A nanobody against a DUF695 domain-containing protein

This site poses a problem of mixed chemistry. On a DUF695 domain-containing protein from Alphaproteobacteria, aromatic and aliphatic side chains lie among charged groups and loop backbone. A binder must cover the nonpolar surface without stranding polar groups away from water. All structures and outcomes here are computed predictions, with no affinity measurement behind them.

Target sequence: MFIRFVCDRPVDGLDARAGFFVAAYELRDDPELDQYSAQYLEDLLAWFRENLQLPDRFSGSKHDREKEFTRGLSWFRPEADEAIDKAWELAAFLEMHGYQIELLKTDRPGNILYADDDQLVADPYAETPR

Starting nanobody: QVQLQESGGGLVQAGSSLRLACAATGSITKFEAMGWYRQAPGKQRGMVAIISSDGSTNYADSVKGRFTISRDNAKNTVYLQMNSLKPEDTATYYCHAAKSPTNIFSADAINYWGQGTQVTVSS

Computed backbone of the complex, before any changes:
């Protein structure tokens, strides 16, 4: 099953809760975050930057019928063991700092907009968890 | 509240140069990437140039060798130097900034867009 961690934040343009990176980067920018926690968080986020692929240009190809800025929900592939372990570590850290993090699972993430070995982005079906 | 403000657009003759600037203002932000997209009437918005926080750059094939993106991280400002302008470069140019390294197609991406600046290149 594909895995998504969500926080109690809305997502613009979709009827869904935001993924936990939204909370993580919100916390990183909090000026009241102590220096030890800030460094720990930066190290966690650096792992994801170094170990998850970025799209070639922060852009997928445009699809014939899709709007240029159509967006979907991000999911970890079940085979992405190391990324999932790091995601649990990040989720726990966010909960220690007052964020509510929920795990979502599905075999049906939606219509694929982007995919690599560790992750995908999908335009959700009606039944896709949100 | 983050705002992106483009400047430097205008009407120029083919072969001329322009320099676009985009400044990020508002709440404290550290962007993982900034860049430029453009849209001509009746066309989809497309990537022009992106600069990542590590200084790496990526360009659309149609502008390679003519356009140069640069970034001043201290000012949260990105520049696009556009040389040897052609009529086909005529478009509205939009500044883009990504706060997180997630895919731009992801709704979780923390993305900001400017309102656009017009560049018109006459023959």

Numbering runs sequentially along each chain rather than by an antibody scheme. Every mutation is in the binder, and each variant is built on and compared with the reference, the best design so far.

1. Changing K to R at position 30 and E to D at position 32, both in CDR1, improves the modelled interface. R30 keeps the backbone hydrogen bond to target R28 and now packs against it, despite their like charges. The shorter D32 gives up the salt bridge to target R28, keeps the one to R49, and packs against and hydrogen-bonds to Y25. The pose shifts, and neither mutation can be credited alone. This becomes the reference.

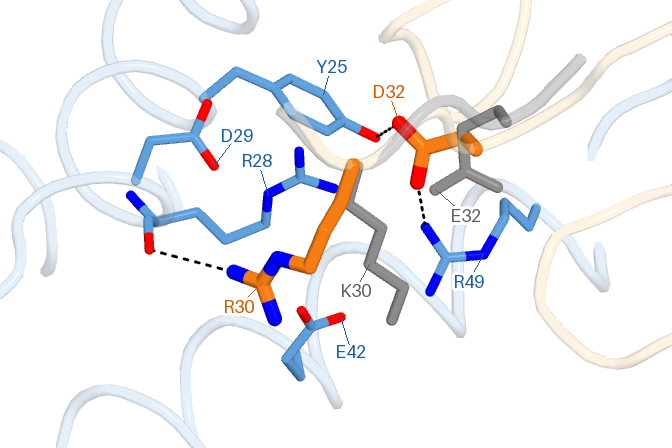
K30R and E32D near target Y25, R28 and R49, with old side chains gray, new ones orange and target residues blue. These views use one predicted model apiece and draw its polar contacts as dashes; only those that persist from model to model count as bonds in the text.

2. P to W at position 101, in CDR3, leaves the prediction essentially unchanged. Proline packs against target F21, Y25, F48 and R49. In a shifted pose, tryptophan contacts R49 and L54 and hydrogen-bonds to the R49 backbone, apparently an even trade. The reference keeps proline.

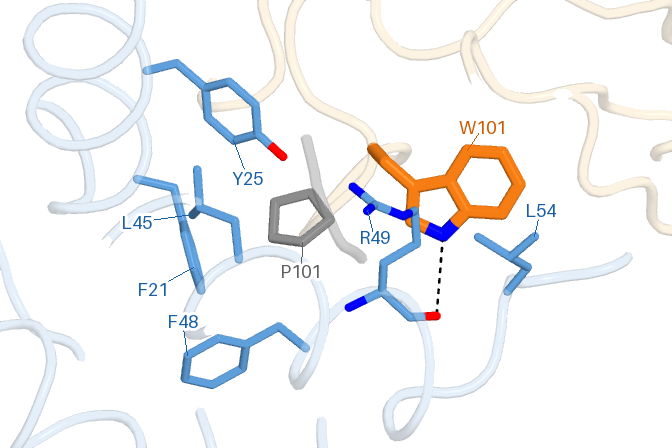
P101W near target F21, Y25, F48, R49 and L54.

3. A to P at position 107, in CDR3, makes no appreciable difference. Alanine touches target V11 and forms a backbone hydrogen bond with G72. Proline, which has no amide hydrogen, loses that bond but adds packing on target L14, R71 and G72, perhaps in compensation. Alanine stays.

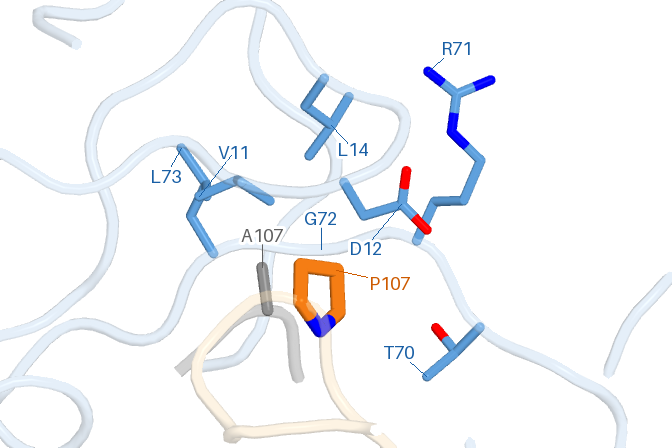
A107P near target V11, L14, R71 and G72.

4. A large predicted loss follows R to K at position 30, D to Y at position 32 and F to G at position 105. No reliable pose emerges. The mutations remove the carboxylate that pairs with target R49 and the CDR3 ring that covers target P55, F58 and F69. Either could matter, as could the lysine, and all are discarded.

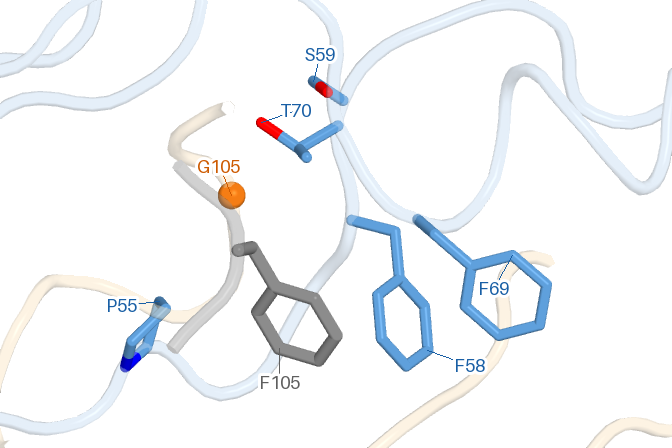
F105G near target P55, F58 and F69.

5. With I to V at position 50, in CDR2, and A to M at position 107, the modelled interface deteriorates. Neither residue at 50 makes a lasting contact. M107 spreads over target V11, L14, T70, R71 and L73 but lacks alanine's backbone bond to G72. The wider packing brings no net benefit, though either mutation could cause the loss. The reference stands.

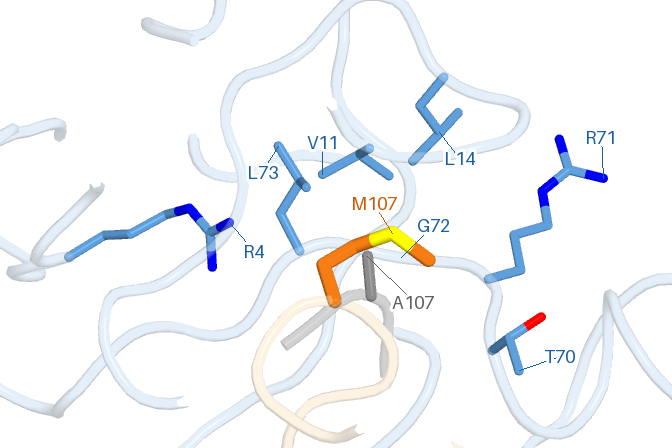
A107M near target V11, L14, T70, R71 and L73.

6. Three CDR3 mutations, P to R at position 101, S to Y at position 106 and N to I at position 111, leave the prediction level. R101 still packs on target F21 and F48 and hydrogen-bonds to the L52 and Q53 backbone. Y106 trades target S74 and V121 for T70, while position 111 stays out of contact. The pose shifts and binder D32 loses its polar contacts, so gains and losses may cancel. None is kept.

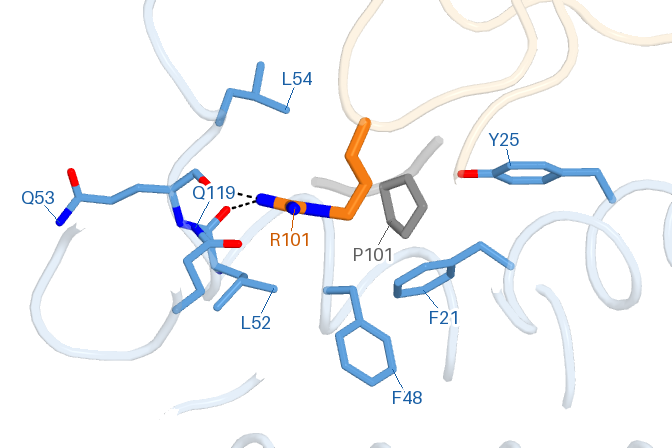
P101R near target F21, F48, L52 and Q53.

7. S to G at position 106 gives a large predicted gain. Serine hydrogen-bonds to target S74 and packs on V121, whereas glycine holds no steady contact. The pose shifts, and binder A107 changes its backbone partner from target G72 to G19. The contacts alone do not explain the gain; glycine's flexibility may let the loop settle differently. This is the new reference.

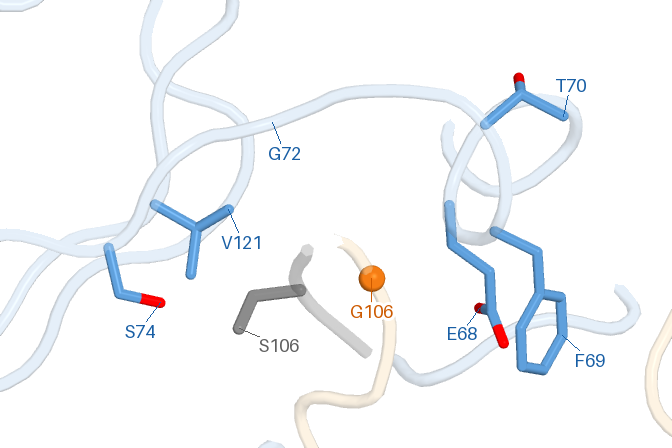
S106G near target G72, S74 and V121.

8. On changing I to E at position 110, in CDR3, the modelled interface deteriorates sharply. Isoleucine packs against V22 and Y25 on a target helix, while glutamate only grazes V22 and the pose moves. A carboxylate is probably a poor cover for this nonpolar patch, particularly with target E26 nearby. Isoleucine is retained.

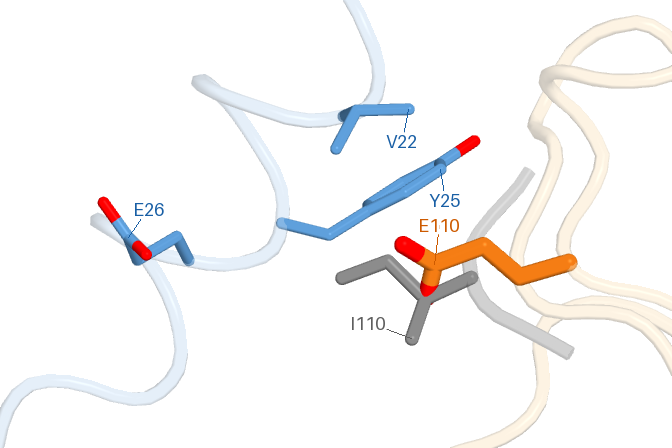
I110E near target V22, Y25 and E26.

9. T to S at position 29, in CDR1, together with F to M at position 105, yields a predicted gain. Position 29 loses its hydrogen bond to target D29, and binder R30 switches its salt bridge from target E42 to D29. M105 preserves the packing on target F58 and adds a backbone hydrogen bond with T70, which a flexible side chain may make easier. The pair enters the reference, their contributions unresolved.

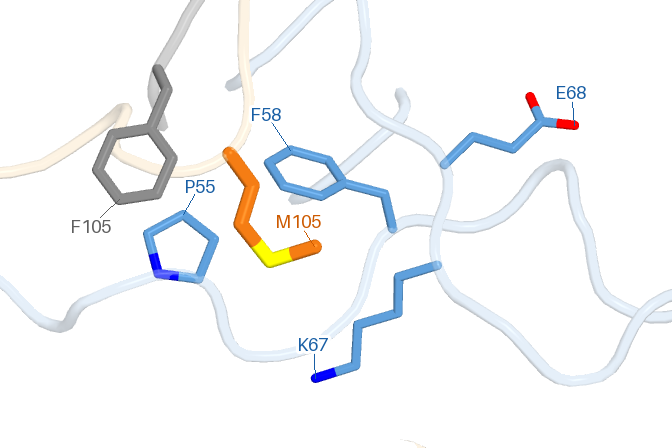
F105M near target P55, F58 and K67, with the old binder laid onto the new pose.

10. D to M at position 32, S to G at position 100 and N to I at position 103 bring a large predicted loss, leaving no trustworthy pose. In the reference, D32 bonds to target Y25 and R49, and in CDR3, N103 hydrogen-bonds to target S74 while S100 only brushes Y25. Nonpolar replacements cannot make those side-chain bonds, a plausible but unisolated cause. All three are dropped.

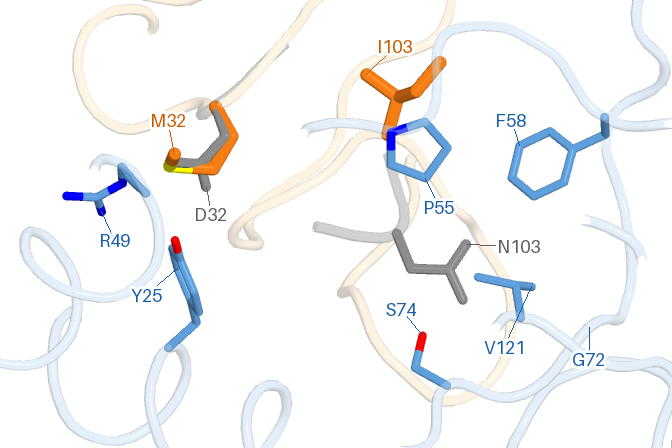
D32M and N103I near target Y25, R49 and S74, with the variant laid onto the earlier design's pose.

11. The modelled interface improves with M to L at position 34, S to V at position 52 and G to S at position 106. Position 34, in CDR1, remains out of contact. V52, in CDR2, packs on target L54, a natural aliphatic pairing that serine scarcely made. The restored S106 now hydrogen-bonds to the target's G72 backbone rather than S74, so glycine is not indispensable here. All three join the reference, without individual credit.

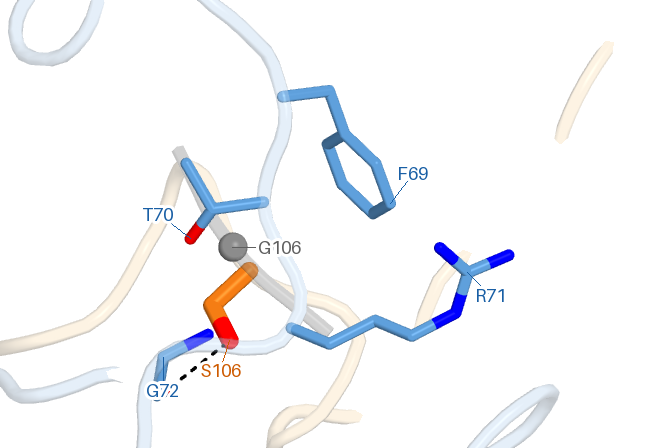
G106S near target F69, T70, R71 and G72.

12. S to Q at position 56, in CDR2, has a neutral predicted effect. Serine's hydrogen bond to target R57 disappears and nothing replaces it, suggesting that this bond contributes little. The reference is unchanged.

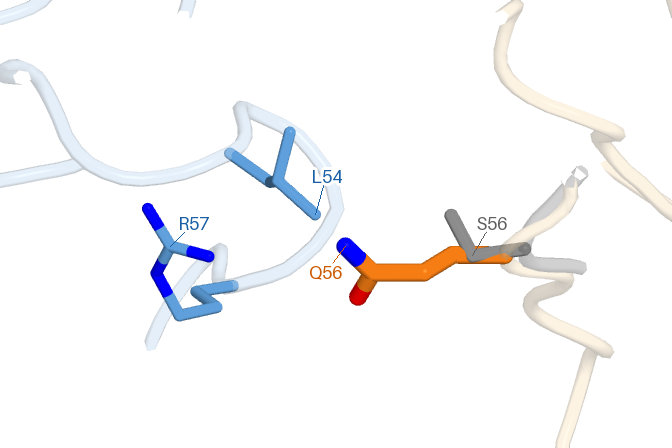
S56Q near target L54 and R57.

13. With P to N at position 101 and N to I at position 111, the modelled interface deteriorates greatly. N101 touches target F21 and L45 and makes a backbone hydrogen bond to Y25, but loses proline's packing on Y25, F48 and R49. I111 lacks the contact that N111 now has with target F69, and binder D32 lets go of Y25. A small polar amide may suit the aromatic cluster poorly, although its effect is not isolated. Neither mutation is kept.

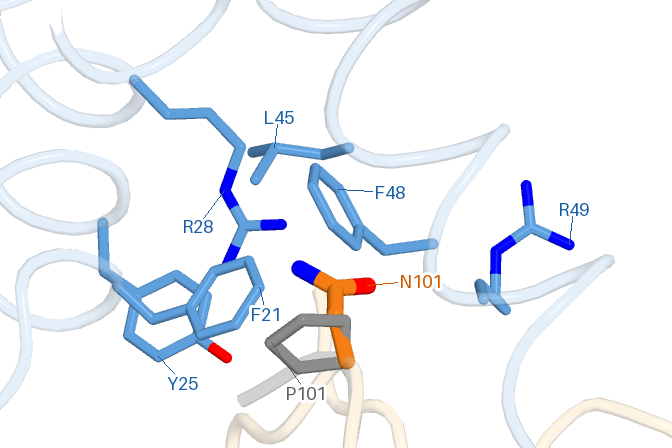
P101N near target F21, Y25, L45, F48 and R49.

14. T to F at position 102, in CDR3, produces a large predicted loss. Threonine touches only target L52; phenylalanine also reaches F21, F48 and Q119. Elsewhere, however, binder P101 leaves target R49, H96 leaves target F69, and R30 loses its regained salt bridge to target E42. The ring probably fits only by displacing its neighbours. Threonine stays.

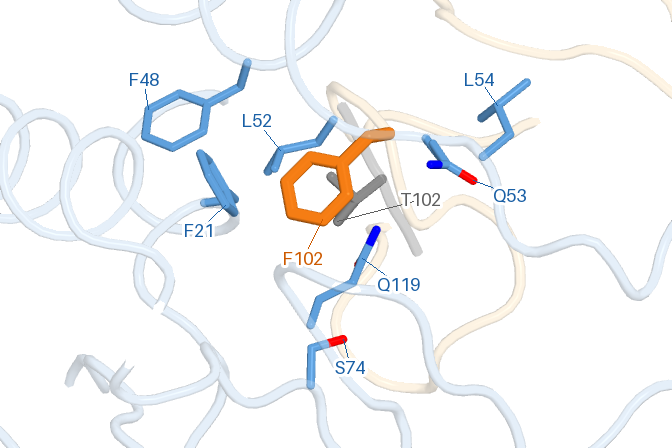
T102F near target F21, F48, L52 and Q119.

15. S to T at position 106 barely alters the prediction. Threonine packs on target T70 in place of serine's hydrogen bond to the G72 backbone, which therefore seems dispensable. Serine remains in the reference.

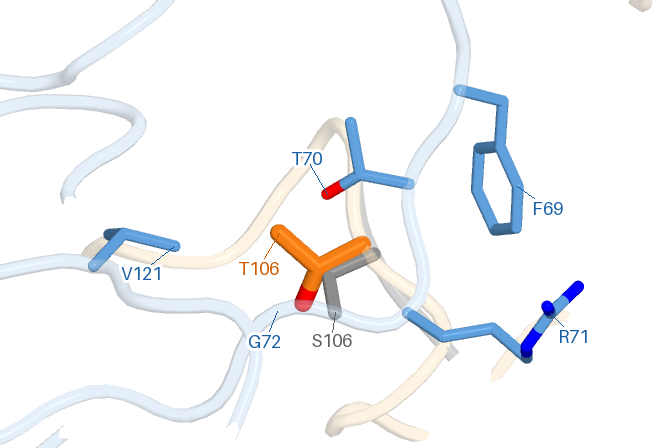
S106T near target T70 and G72.

16. Combining I to V at position 104, in CDR3, with S to T at position 106 causes a large predicted loss. V104 contacts target R57 instead of L54 and D56, and T106 moves from serine's partner, target G72, to V121. Binder Y37 and H96 lose target F69, and M47 loses its backbone bond to target K67. Since T106 alone is neutral, the shorter residue at 104 is the likely cause, at least in this pairing. The variant is set aside.

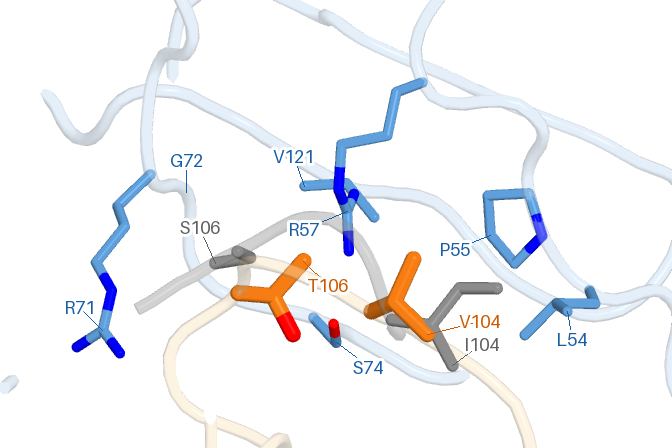
I104V and S106T near target L54, R57, G72 and V121.

17. N to Q at position 58 and Y to R at position 59, both in CDR2, with S to A at position 100, give neither a predicted gain nor a loss. Q58 forfeits a hydrogen bond to the target's D56 backbone, position 59 stays out of contact, and position 100 still just skims target Y25. New hydrogen bonds from binder T102 to target Q53 and Q119 may offset this. The reference holds.

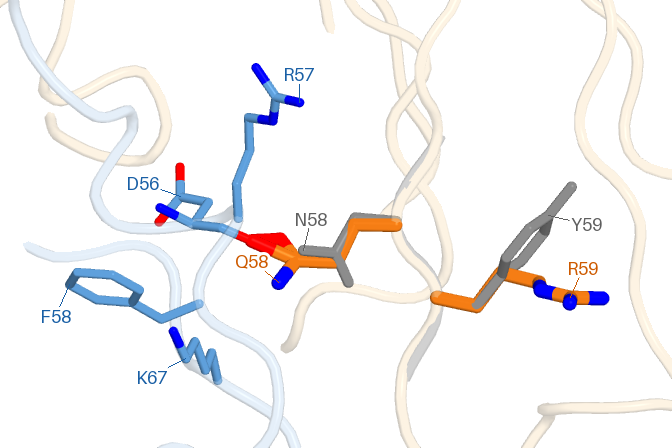
N58Q and Y59R near target D56, R57, F58 and K67.

The best design is variant 11, a large predicted gain over the start, with a confidently modelled interface. It differs from the start by S29, R30, D32, L34, V52 and M105.

Final nanobody: QVQLQESGGGLVQAGSSLRLACAATGSISRFDALGWYRQAPGKQRGMVAIIVSDGSTNYADSVKGRFTISRDNAKNTVYLQMNSLKPEDTATYYCHAAKSPTNIMSADAINYWGQGTQVTVSS

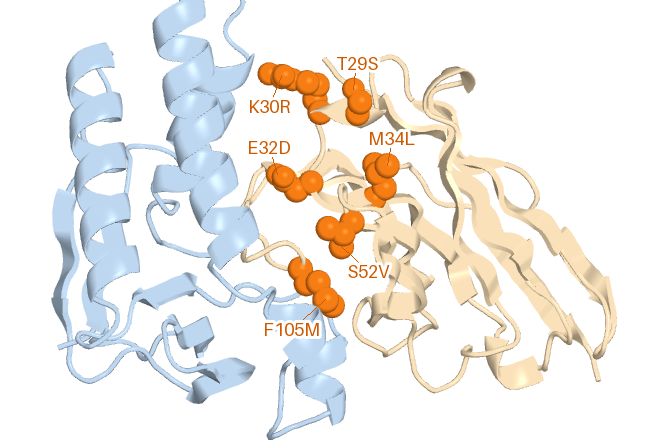
The final complex, with the target pale blue, the binder pale orange and side chains that differ from the start as orange spheres.

The predictions favor a binder that covers the target's nonpolar patches closely, mainly with CDR3. The clearest preferences are a hydrophobic residue at 110 against target V22 and Y25, a compact one at 102 beside target L52, and probably isoleucine at 104 against target L54. Proline at 101 suits the target's aromatic cluster, though tryptophan is tolerated. Position 106 accepts small residues, with effects that depend on the pose.

Other features have support only from combined mutations or modelled contacts. These include arginine at 30 near target D29 and E42, aspartate at 32 for target Y25 and R49, valine at 52 on target L54, and a polar residue at 103 for target S74. In the final model, binder D108 pairs with target R4, M105 and A107 bond through their backbone to target T70, and binder Y37, H96, N111 and W113 surround target F69.

The predictions argue against a carboxylate at 110, a bulky ring at 102, shortening 104, and combinations that strip away D32. Extra contacts at one residue are of little predicted value when they cost established contacts elsewhere.